# Mutating a minibinder against a molybdopterin-binding domain protein

The target is the aldehyde oxidase/xanthine dehydrogenase second molybdopterin binding domain-containing protein from Thermoproteaceae.

Target sequence: MHGSSHGVKVLLPVGFDYVVNALRNYKHASNVYFTVLGTSPRVAVFIGGKFFVRTLGFITVVTVVIDNGSYTEVKIVTHTNEFAFRGGDFGASKSYAFGVLKAITKGLGVSPSNVLSIDYMDSSKSTLLG

Starting binder sequence: LEEEIVGLLDEIDRLFDMVIDTDSPAEAIRLLDIIERLLDRLERAMKQYYHQRGNEEMYQTKKRRINVLRRLAAQMRAAQ

Backbone model:
Amino acid sequence: MHGSSHGVKVLLPVGFDYVVNALRNYKHASNVYFTVLGTSPRVAVFIGGKFFVRTLGFITVVTVVIDNGSYTEVKIVTHTNEFAFRGGDFGASKSYAFGVLKAITKGLGVSPSNVLSIDYMDSSKSTLLG
Amino acid sequence: LEEEIVGLLDEIDRLFDMVIDTDSPAEAIRLLDIIERLLDRLERAMKQYYHQRGNEEMYQTKKRRINVLRRLAAQMRAAQ
Repeated sequence: MHGSSHGVKVLLPVGFDYVVNALRNYKHASNVYFTVLGTSPRVAVFIGGKFFVRTLGFITVVTVVIDNGSYTEVKIVTHTNEFAFRGGDFGASKSYAFGVLKAITKGLGVSPSNVLSIDYMDSSKSTLLG
Repeated sequence: LEEEIVGLLDEIDRLFDMVIDTDSPAEAIRLLDIIERLLDRLERAMKQYYHQRGNEEMYQTKKRRINVLRRLAAQMRAAQ
């Protein structure tokens, strides 16, 4: 059972710049915003989305990438208010979030472990992603 | 009818992902031809579904969304 929003967090044993590059080349998101904050640690933010047939609507994705040196932290949140023919998003928000993760991990040849996945993501669950 | 609509939505979704992923212009065009035929079937099925329920407004909403997909398919075709 999936709601209109989904959250994923993962720690990847690859460099920050590699993750950012994979996300910049991701074909399934039309990024409308990308920045790298000059903070310590560095943080990249991607805001984009894709039209999904399953929902006959647009799903927004926000991806936050955090440079922890020896590993890279990735947080992915998908959201839609659009509902498919029968209501709900048929798992589209969850599938999209994991699609972004797969694009990173497959492109970089790493296997993600200890993936945190949160169905029905809302503001009260933000601390669970950290 | 309802199950036909759900099946069409799933299949068209899968085909669009295949177009996005392929590097073959010929395969992309073949997939887009299929997509356009399935979008026509989807529109007809949704028209029947919502008209049987007296819901012209919802049919028009779904038709507009299907037309967005037609425009997306046309853009992808032009890019080949």

All structures here are computed models of binder and target, so the binding outcomes drawn from them are predictions, not measurements.

1. With the starting binder as the template, the first variant combines E2Q, D21S and L69M. Binder Glu2 lies against target Phe85 and forms a salt bridge with Arg86, Asp21 hydrogen-bonds to target His28, and Leu69 rests on target Phe51 and Val53. Predicted affinity is lower, and the template is kept. The variant has no reliable bound position. Losing the polar interactions may be responsible, but the three mutations cannot be judged separately.

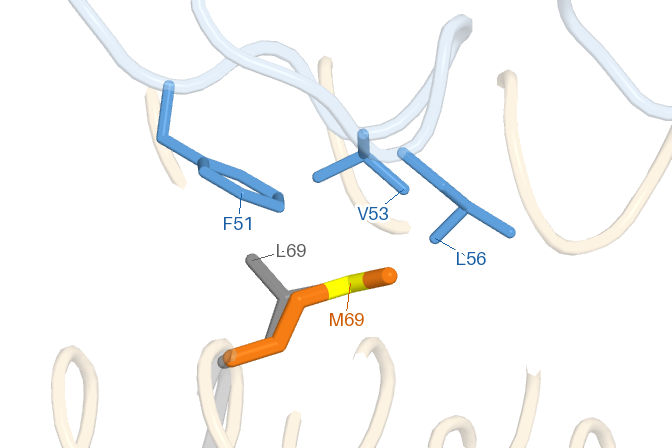
L69M overlaid on the template's pose near target Phe51, Val53 and Leu56, with the old side chain gray, the new one orange and target residues blue. Throughout, dashed lines are the polar contacts of just the one model drawn; the text follows the consensus of the predictions, so the two can differ.

2. L72V shortens a side chain in the binder's third helix that has no consistent contact with the target. Predicted affinity is about the same, so Leu72 stays. Valine makes no lasting contact either, which may explain the indifference. A salt bridge appears between binder Asp10 and target Arg54, without evident benefit.

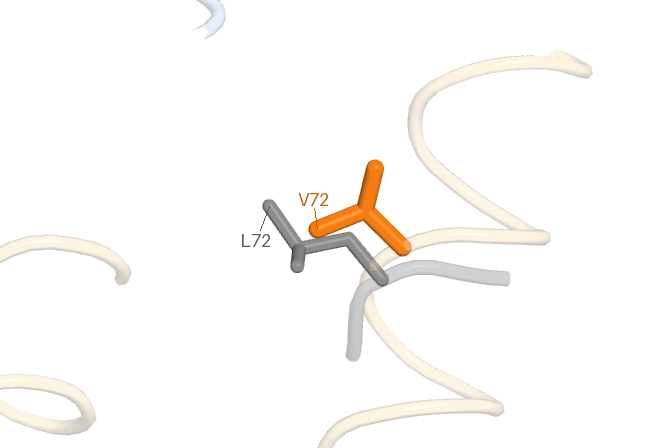
L72V, with no target residue close enough to be drawn.

3. E3Q removes a negative charge from the binder's first helix, where Glu3 has no regular partner on the target. The mutation leaves predicted affinity essentially unchanged and is not adopted. Gln3 also stays free of the target, so the charge seems to matter little in this template.

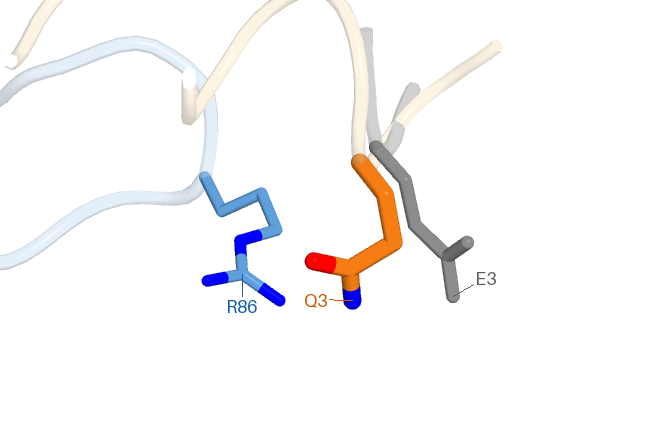
E3Q, shown with target Arg86.

4. D21T replaces the binder aspartate that hydrogen-bonds to target His28. This variant has lower predicted affinity and is set aside. It cannot be placed on the target with confidence. Threonine can form hydrogen bonds, but its neutral hydroxyl has less reach than a carboxylate and probably suits the histidine less well.

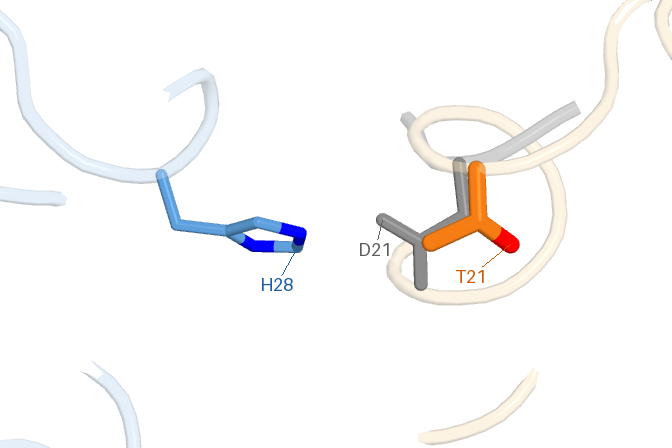
D21T overlaid on the template's pose beside target His28.

5. D21R puts a long, positive side chain in place of the same partner of target His28. Again predicted affinity is lower, and Asp21 is retained. The model offers no dependable arrangement of the complex. Since neither a small neutral residue nor a large basic one substitutes, the site appears to prefer a short, acidic hydrogen-bond acceptor.

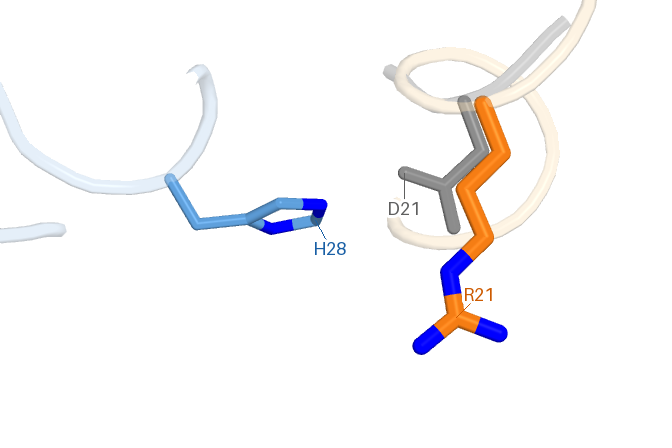
D21R overlaid on the template's pose beside target His28.

6. I12F introduces an aromatic ring where binder Ile12 touches target Val53. The result is lower predicted affinity, and the template stands. The bound position becomes uncertain, leaving no new contacts to interpret. Both residues are hydrophobic, so shape is the likelier problem: a rigid ring may not fit so close to the valine.

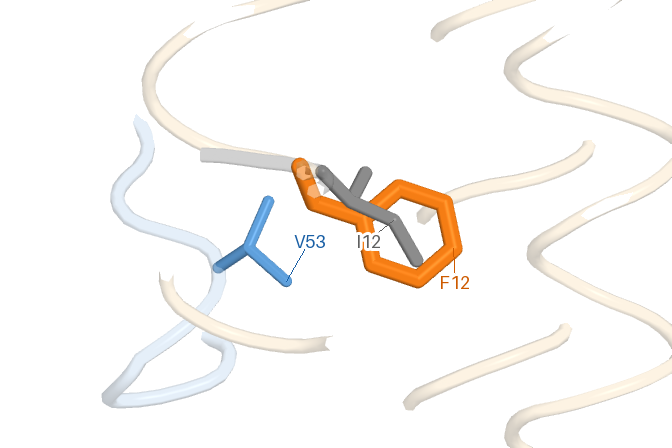
I12F, shown with target Val53.

7. L9F, I12A and R65K are made together. Binder Leu9 touches target Val53 and Leu56, Ile12 touches Val53, and Arg65 lies against Leu56 while forming a salt bridge with target Glu82. Predicted affinity is higher, and all three mutations enter the template. Ala12 and Lys65 keep their predecessors' partners, while Phe9 adds target Arg54, Phe85 and Phe90. Binder Asp13 also gains a hydrogen bond to the Arg54 backbone, and binder Lys62 now meets Leu56. The wider reach of Phe9 is a plausible contributor, though this variant alone cannot assign the credit.

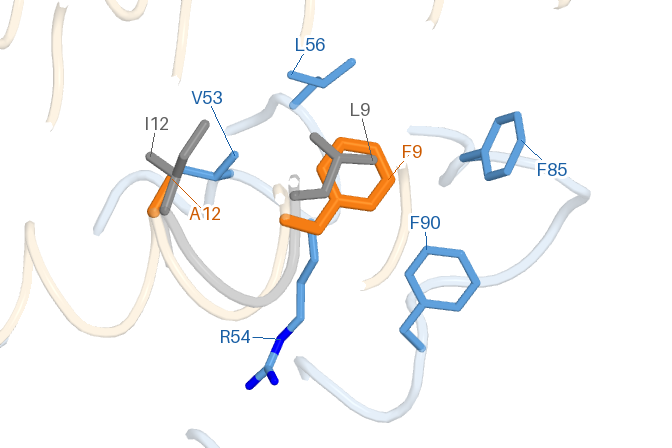
L9F and I12A among target Val53, Arg54, Leu56, Phe85 and Phe90.

8. F9L restores leucine in place of the ring that touches target Val53, Arg54, Leu56, Phe85 and Phe90, leaving binder Ala12 and Lys65 alone. With this reversal predicted affinity is lower, so Phe9 stays. Leucine reaches only target Val53, Leu56 and Ala84, and the contacts just gained by binder Asp13 and Lys62 disappear. This comparison isolates position 9, which seems to act both through its own contacts and by helping other residues settle against the target.

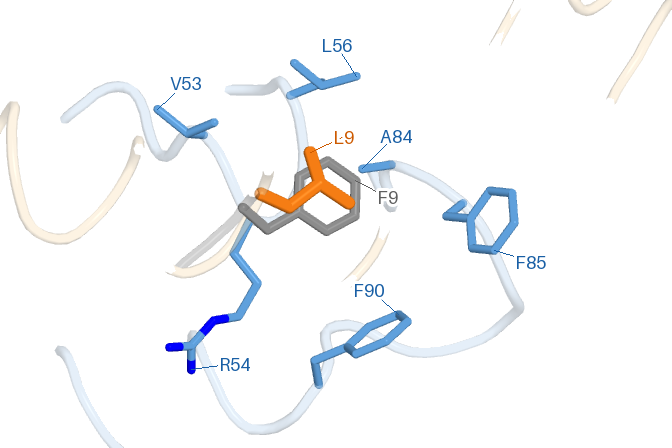
F9L among target Val53, Arg54, Leu56, Ala84, Phe85 and Phe90.

9. K62Q changes a lysine in the binder's third helix that leans on target Leu56 and hydrogen-bonds to the backbone of target Phe83. Predicted affinity is far lower, and the mutation is dropped. No trustworthy bound arrangement emerges. The shorter, neutral glutamine may be unable to reach that backbone while also offering the leucine less nonpolar surface.

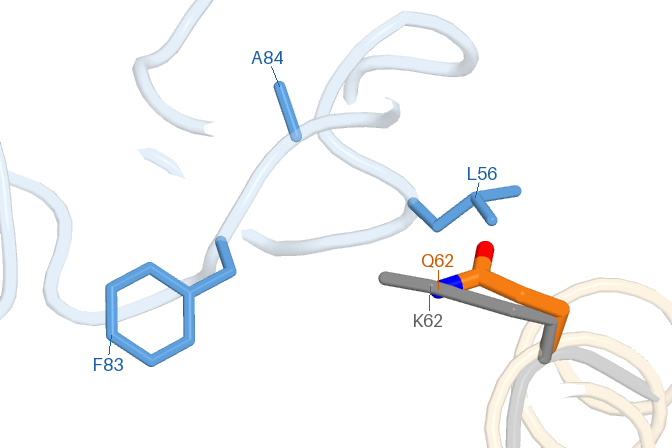
K62Q overlaid on the template's pose near target Leu56, Phe83 and Ala84.

10. D21T is now made in the updated template, where binder Asp21 still hydrogen-bonds to target His28. Here predicted affinity is much lower, and aspartate remains. The binder's placement is again uncertain. The contacts gained around position 9 apparently cannot compensate for changing this residue at the far end of the first helix.

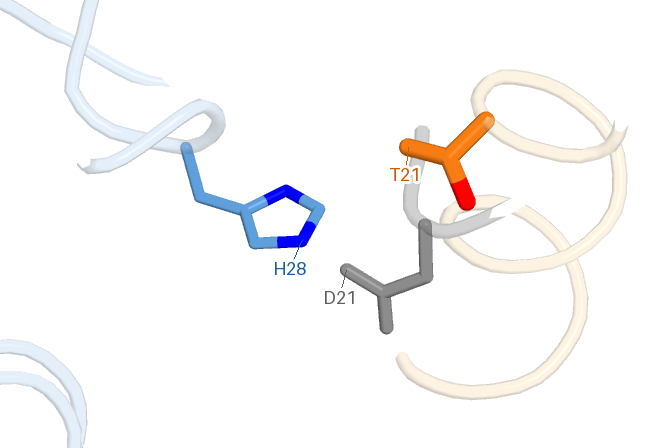
D21T, shown with target His28.

11. F9Q exchanges the binder's aromatic contact with target Val53, Arg54, Leu56, Phe85 and Phe90 for a polar amide. The variant shows higher predicted affinity and becomes the template. Gln9 lies against Val53 and Arg54 and hydrogen-bonds to the backbone of both. Binder Val6 gains contact with target Arg86, while the salt bridge from binder Asp13 to Arg54 and the bond from binder Lys62 to target Phe83 are lost. Loops often expose backbone groups that need partners, and satisfying them here seems worth more than broad hydrophobic contact. Both glutamine and phenylalanine reach Arg54, which leucine does not.

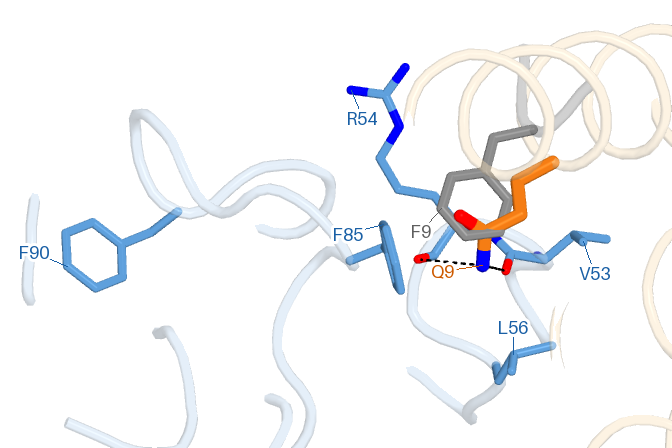
F9Q among target Val53, Arg54, Leu56, Phe85 and Phe90.

12. L69W enlarges the residue in the binder's third helix that rests on target Phe51 and Val53. Predicted affinity comes out far lower, leaving the template as it is. Trp69 keeps those partners and adds target Phe52 and Leu56. More contact need not mean a better fit: the bulky ring may wedge the surfaces apart or strain nearby hydrogen bonds.

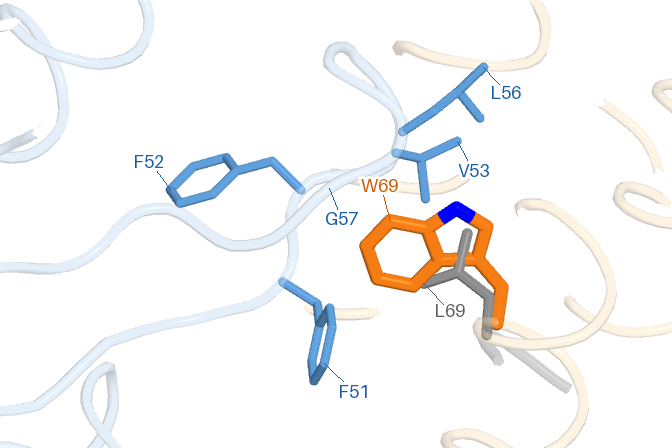
L69W near target Phe51, Phe52, Val53, Leu56 and Gly57.

13. L69G removes that leucine side chain altogether from its place against target Phe51 and Val53. Predicted affinity is higher, and Gly69 is carried forward. Glycine only grazes Phe51, so direct contacts do not explain the gain. Taken with the tryptophan result, it suggests that bulk here hinders the target's approach, enough to outweigh glycine's usual cost to helix stability.

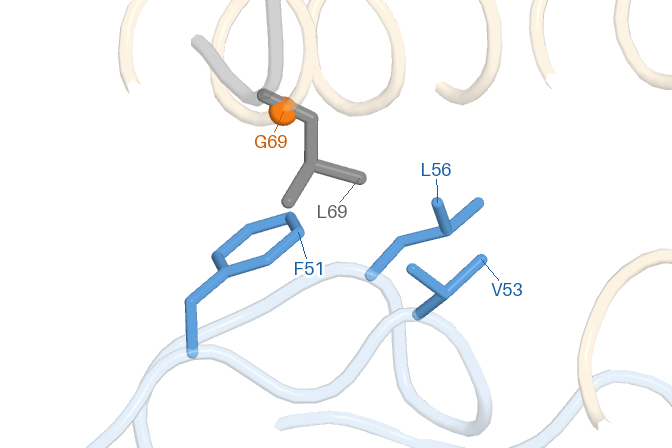
L69G near target Phe51, Val53 and Leu56.

14. D13L substitutes a nonpolar residue of similar shape for binder Asp13, which touches target Phe52 and Val53 and hydrogen-bonds to the backbone of Val53 and Arg54. Much lower predicted affinity follows, and Asp13 is kept. The model cannot settle on a credible complex. Leucine's side chain accepts no hydrogen bonds, so it would probably bury the target's backbone groups without satisfying them.

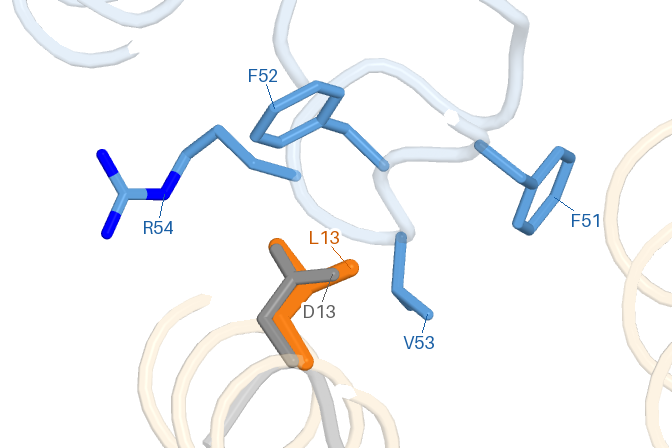
D13L overlaid on the template's pose near target Phe51, Phe52, Val53 and Arg54.

15. This variant combines D13A, L42K and Y49I. Binder Asp13 bonds to the target backbone at Val53 and Arg54; in the binder's second helix, Leu42 only brushes target Val53 and Leu56, and Tyr49 lies against target Phe85. Predicted affinity is far lower, and none of the mutations is kept. No reliable binding position is found. Loss of the Asp13 carboxylate would fit the D13L result, but a charge near hydrophobic residues or the missing tyrosine ring could also contribute.

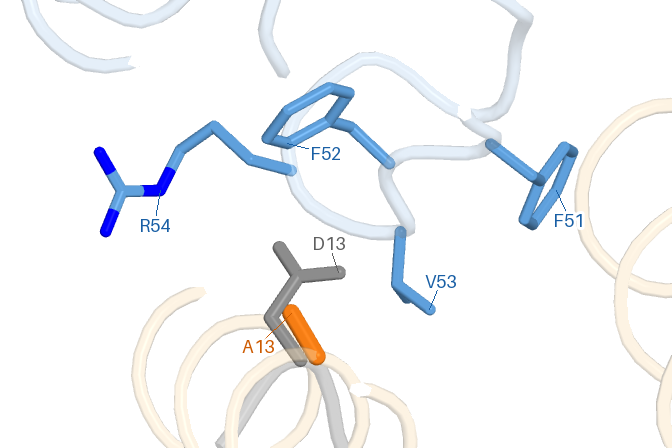
D13A overlaid on the template's pose near target Phe51, Phe52, Val53 and Arg54.

16. V6Q, I20Q and D21Y all alter the binder's first helix. Val6 touches target Arg86, Ile20 lies against target Lys27 and His28, and Asp21 hydrogen-bonds to His28. Together they give much lower predicted affinity, so the template is retained. Gln6 meets target Phe90 instead, Gln20 keeps only His28, and Tyr21 skims target His28, Gly99 and Lys102 without the hydrogen bond. Binder Asp17 loses its contact with His28, and binder Asp23 its salt bridge with Lys27. New contacts, from binder Asp13 to target Arg54 (including a salt bridge) and from binder Leu39 to target Val53, do not compensate. Disruption around His28 is a likely cause, although no single mutation can be blamed.

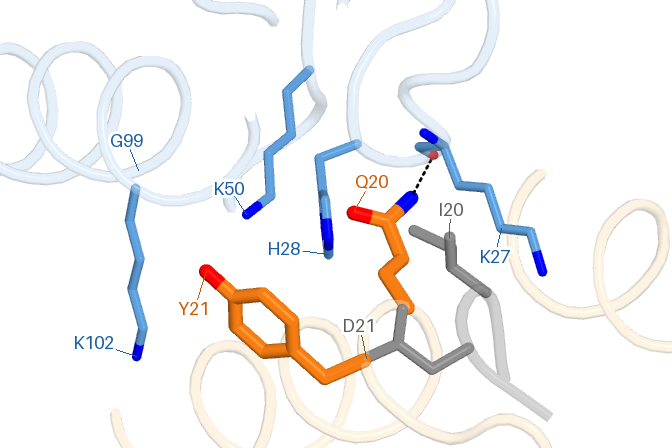
I20Q and D21Y near target Lys27, His28, Lys50, Gly99 and Lys102.

17. E2D shortens binder Glu2, which in this template touches target Phe85. There is no appreciable change in predicted affinity, and glutamate stays. Asp2 preserves both the charge and the contact, suggesting that the exact length matters little here.

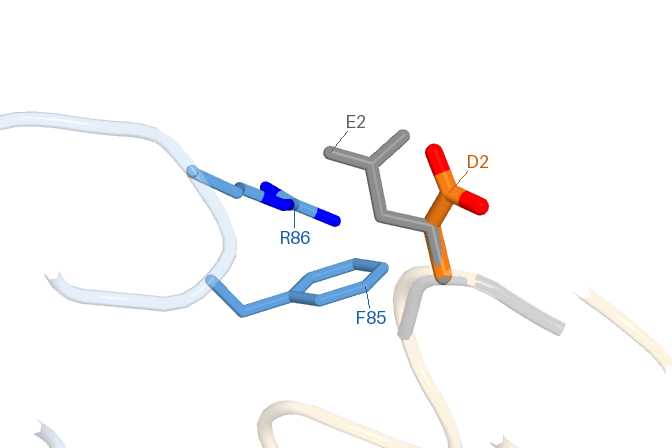
E2D near target Phe85 and Arg86.

18. K62I places a branched hydrophobic residue where binder Lys62 leans on target Leu56. Predicted affinity holds about level, and Lys62 remains. Ile62 keeps that contact, while binder Met46 shifts from Leu56 to target Phe85. Nonpolar surface seems sufficient here, and isoleucine supplies more than glutamine. However, K62Q is tested in a template where lysine also bonds to target Phe83, so the two results are not directly comparable.

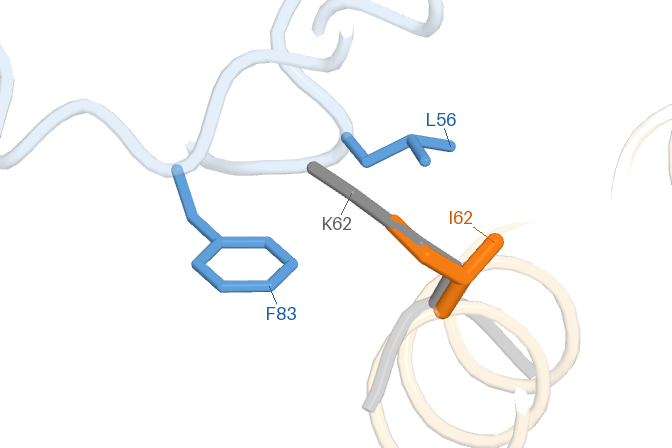
K62I near target Leu56 and Phe83.

The best design overall is variant 13, which differs from the start by L9Q, I12A, R65K and L69G. Its predicted affinity is far higher than that of the starting binder, and its interface is modelled with confidence.

Final binder sequence: LEEEIVGLQDEADRLFDMVIDTDSPAEAIRLLDIIERLLDRLERAMKQYYHQRGNEEMYQTKKRKINVGRRLAAQMRAAQ

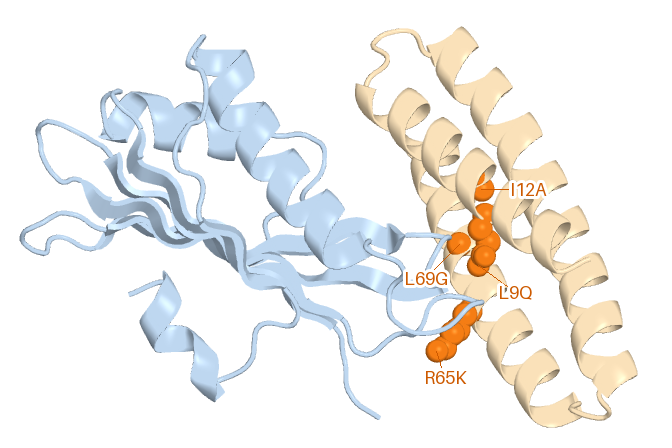
The whole final complex, with the target pale blue, the binder pale orange and the side chains that differ from the start as orange spheres.

The predictions favor a binder that offers hydrogen bonds to the target backbone at Val53 and Arg54, through an amide at binder position 9 and a carboxylate at position 13. They also favor aspartate at position 21, facing target His28. Around this second site, binder Ile20 lies against target Lys27 and His28, while binder Asp17 and Asp23 pair with target Lys50 and Lys27, respectively.

Nonpolar contacts surround these polar anchors in the model. Binder Ala12 and Phe16 meet target Val53; binder Ile5, Tyr49 and Tyr50 meet target Phe85; and binder Val68 and Leu72 meet target Phe51. Target Leu56 is covered by binder Met46, Lys62, Lys65 and Ile66, with Lys65 also pairing with target Glu82. Most of these residues are not varied individually, though position 62 accepts either lysine or isoleucine in the final template.

The predictions also favor leaving room near target Phe51 and Val53, with glycine the best residue tried at binder position 69. They argue against large rings at positions 12 and 69, against glutamine at 62 where lysine bonds to the target backbone, and against replacing Asp13 or Asp21. On this target, well-placed hydrogen bonds and an uncrowded fit are expected to count for more than simply touching more residues.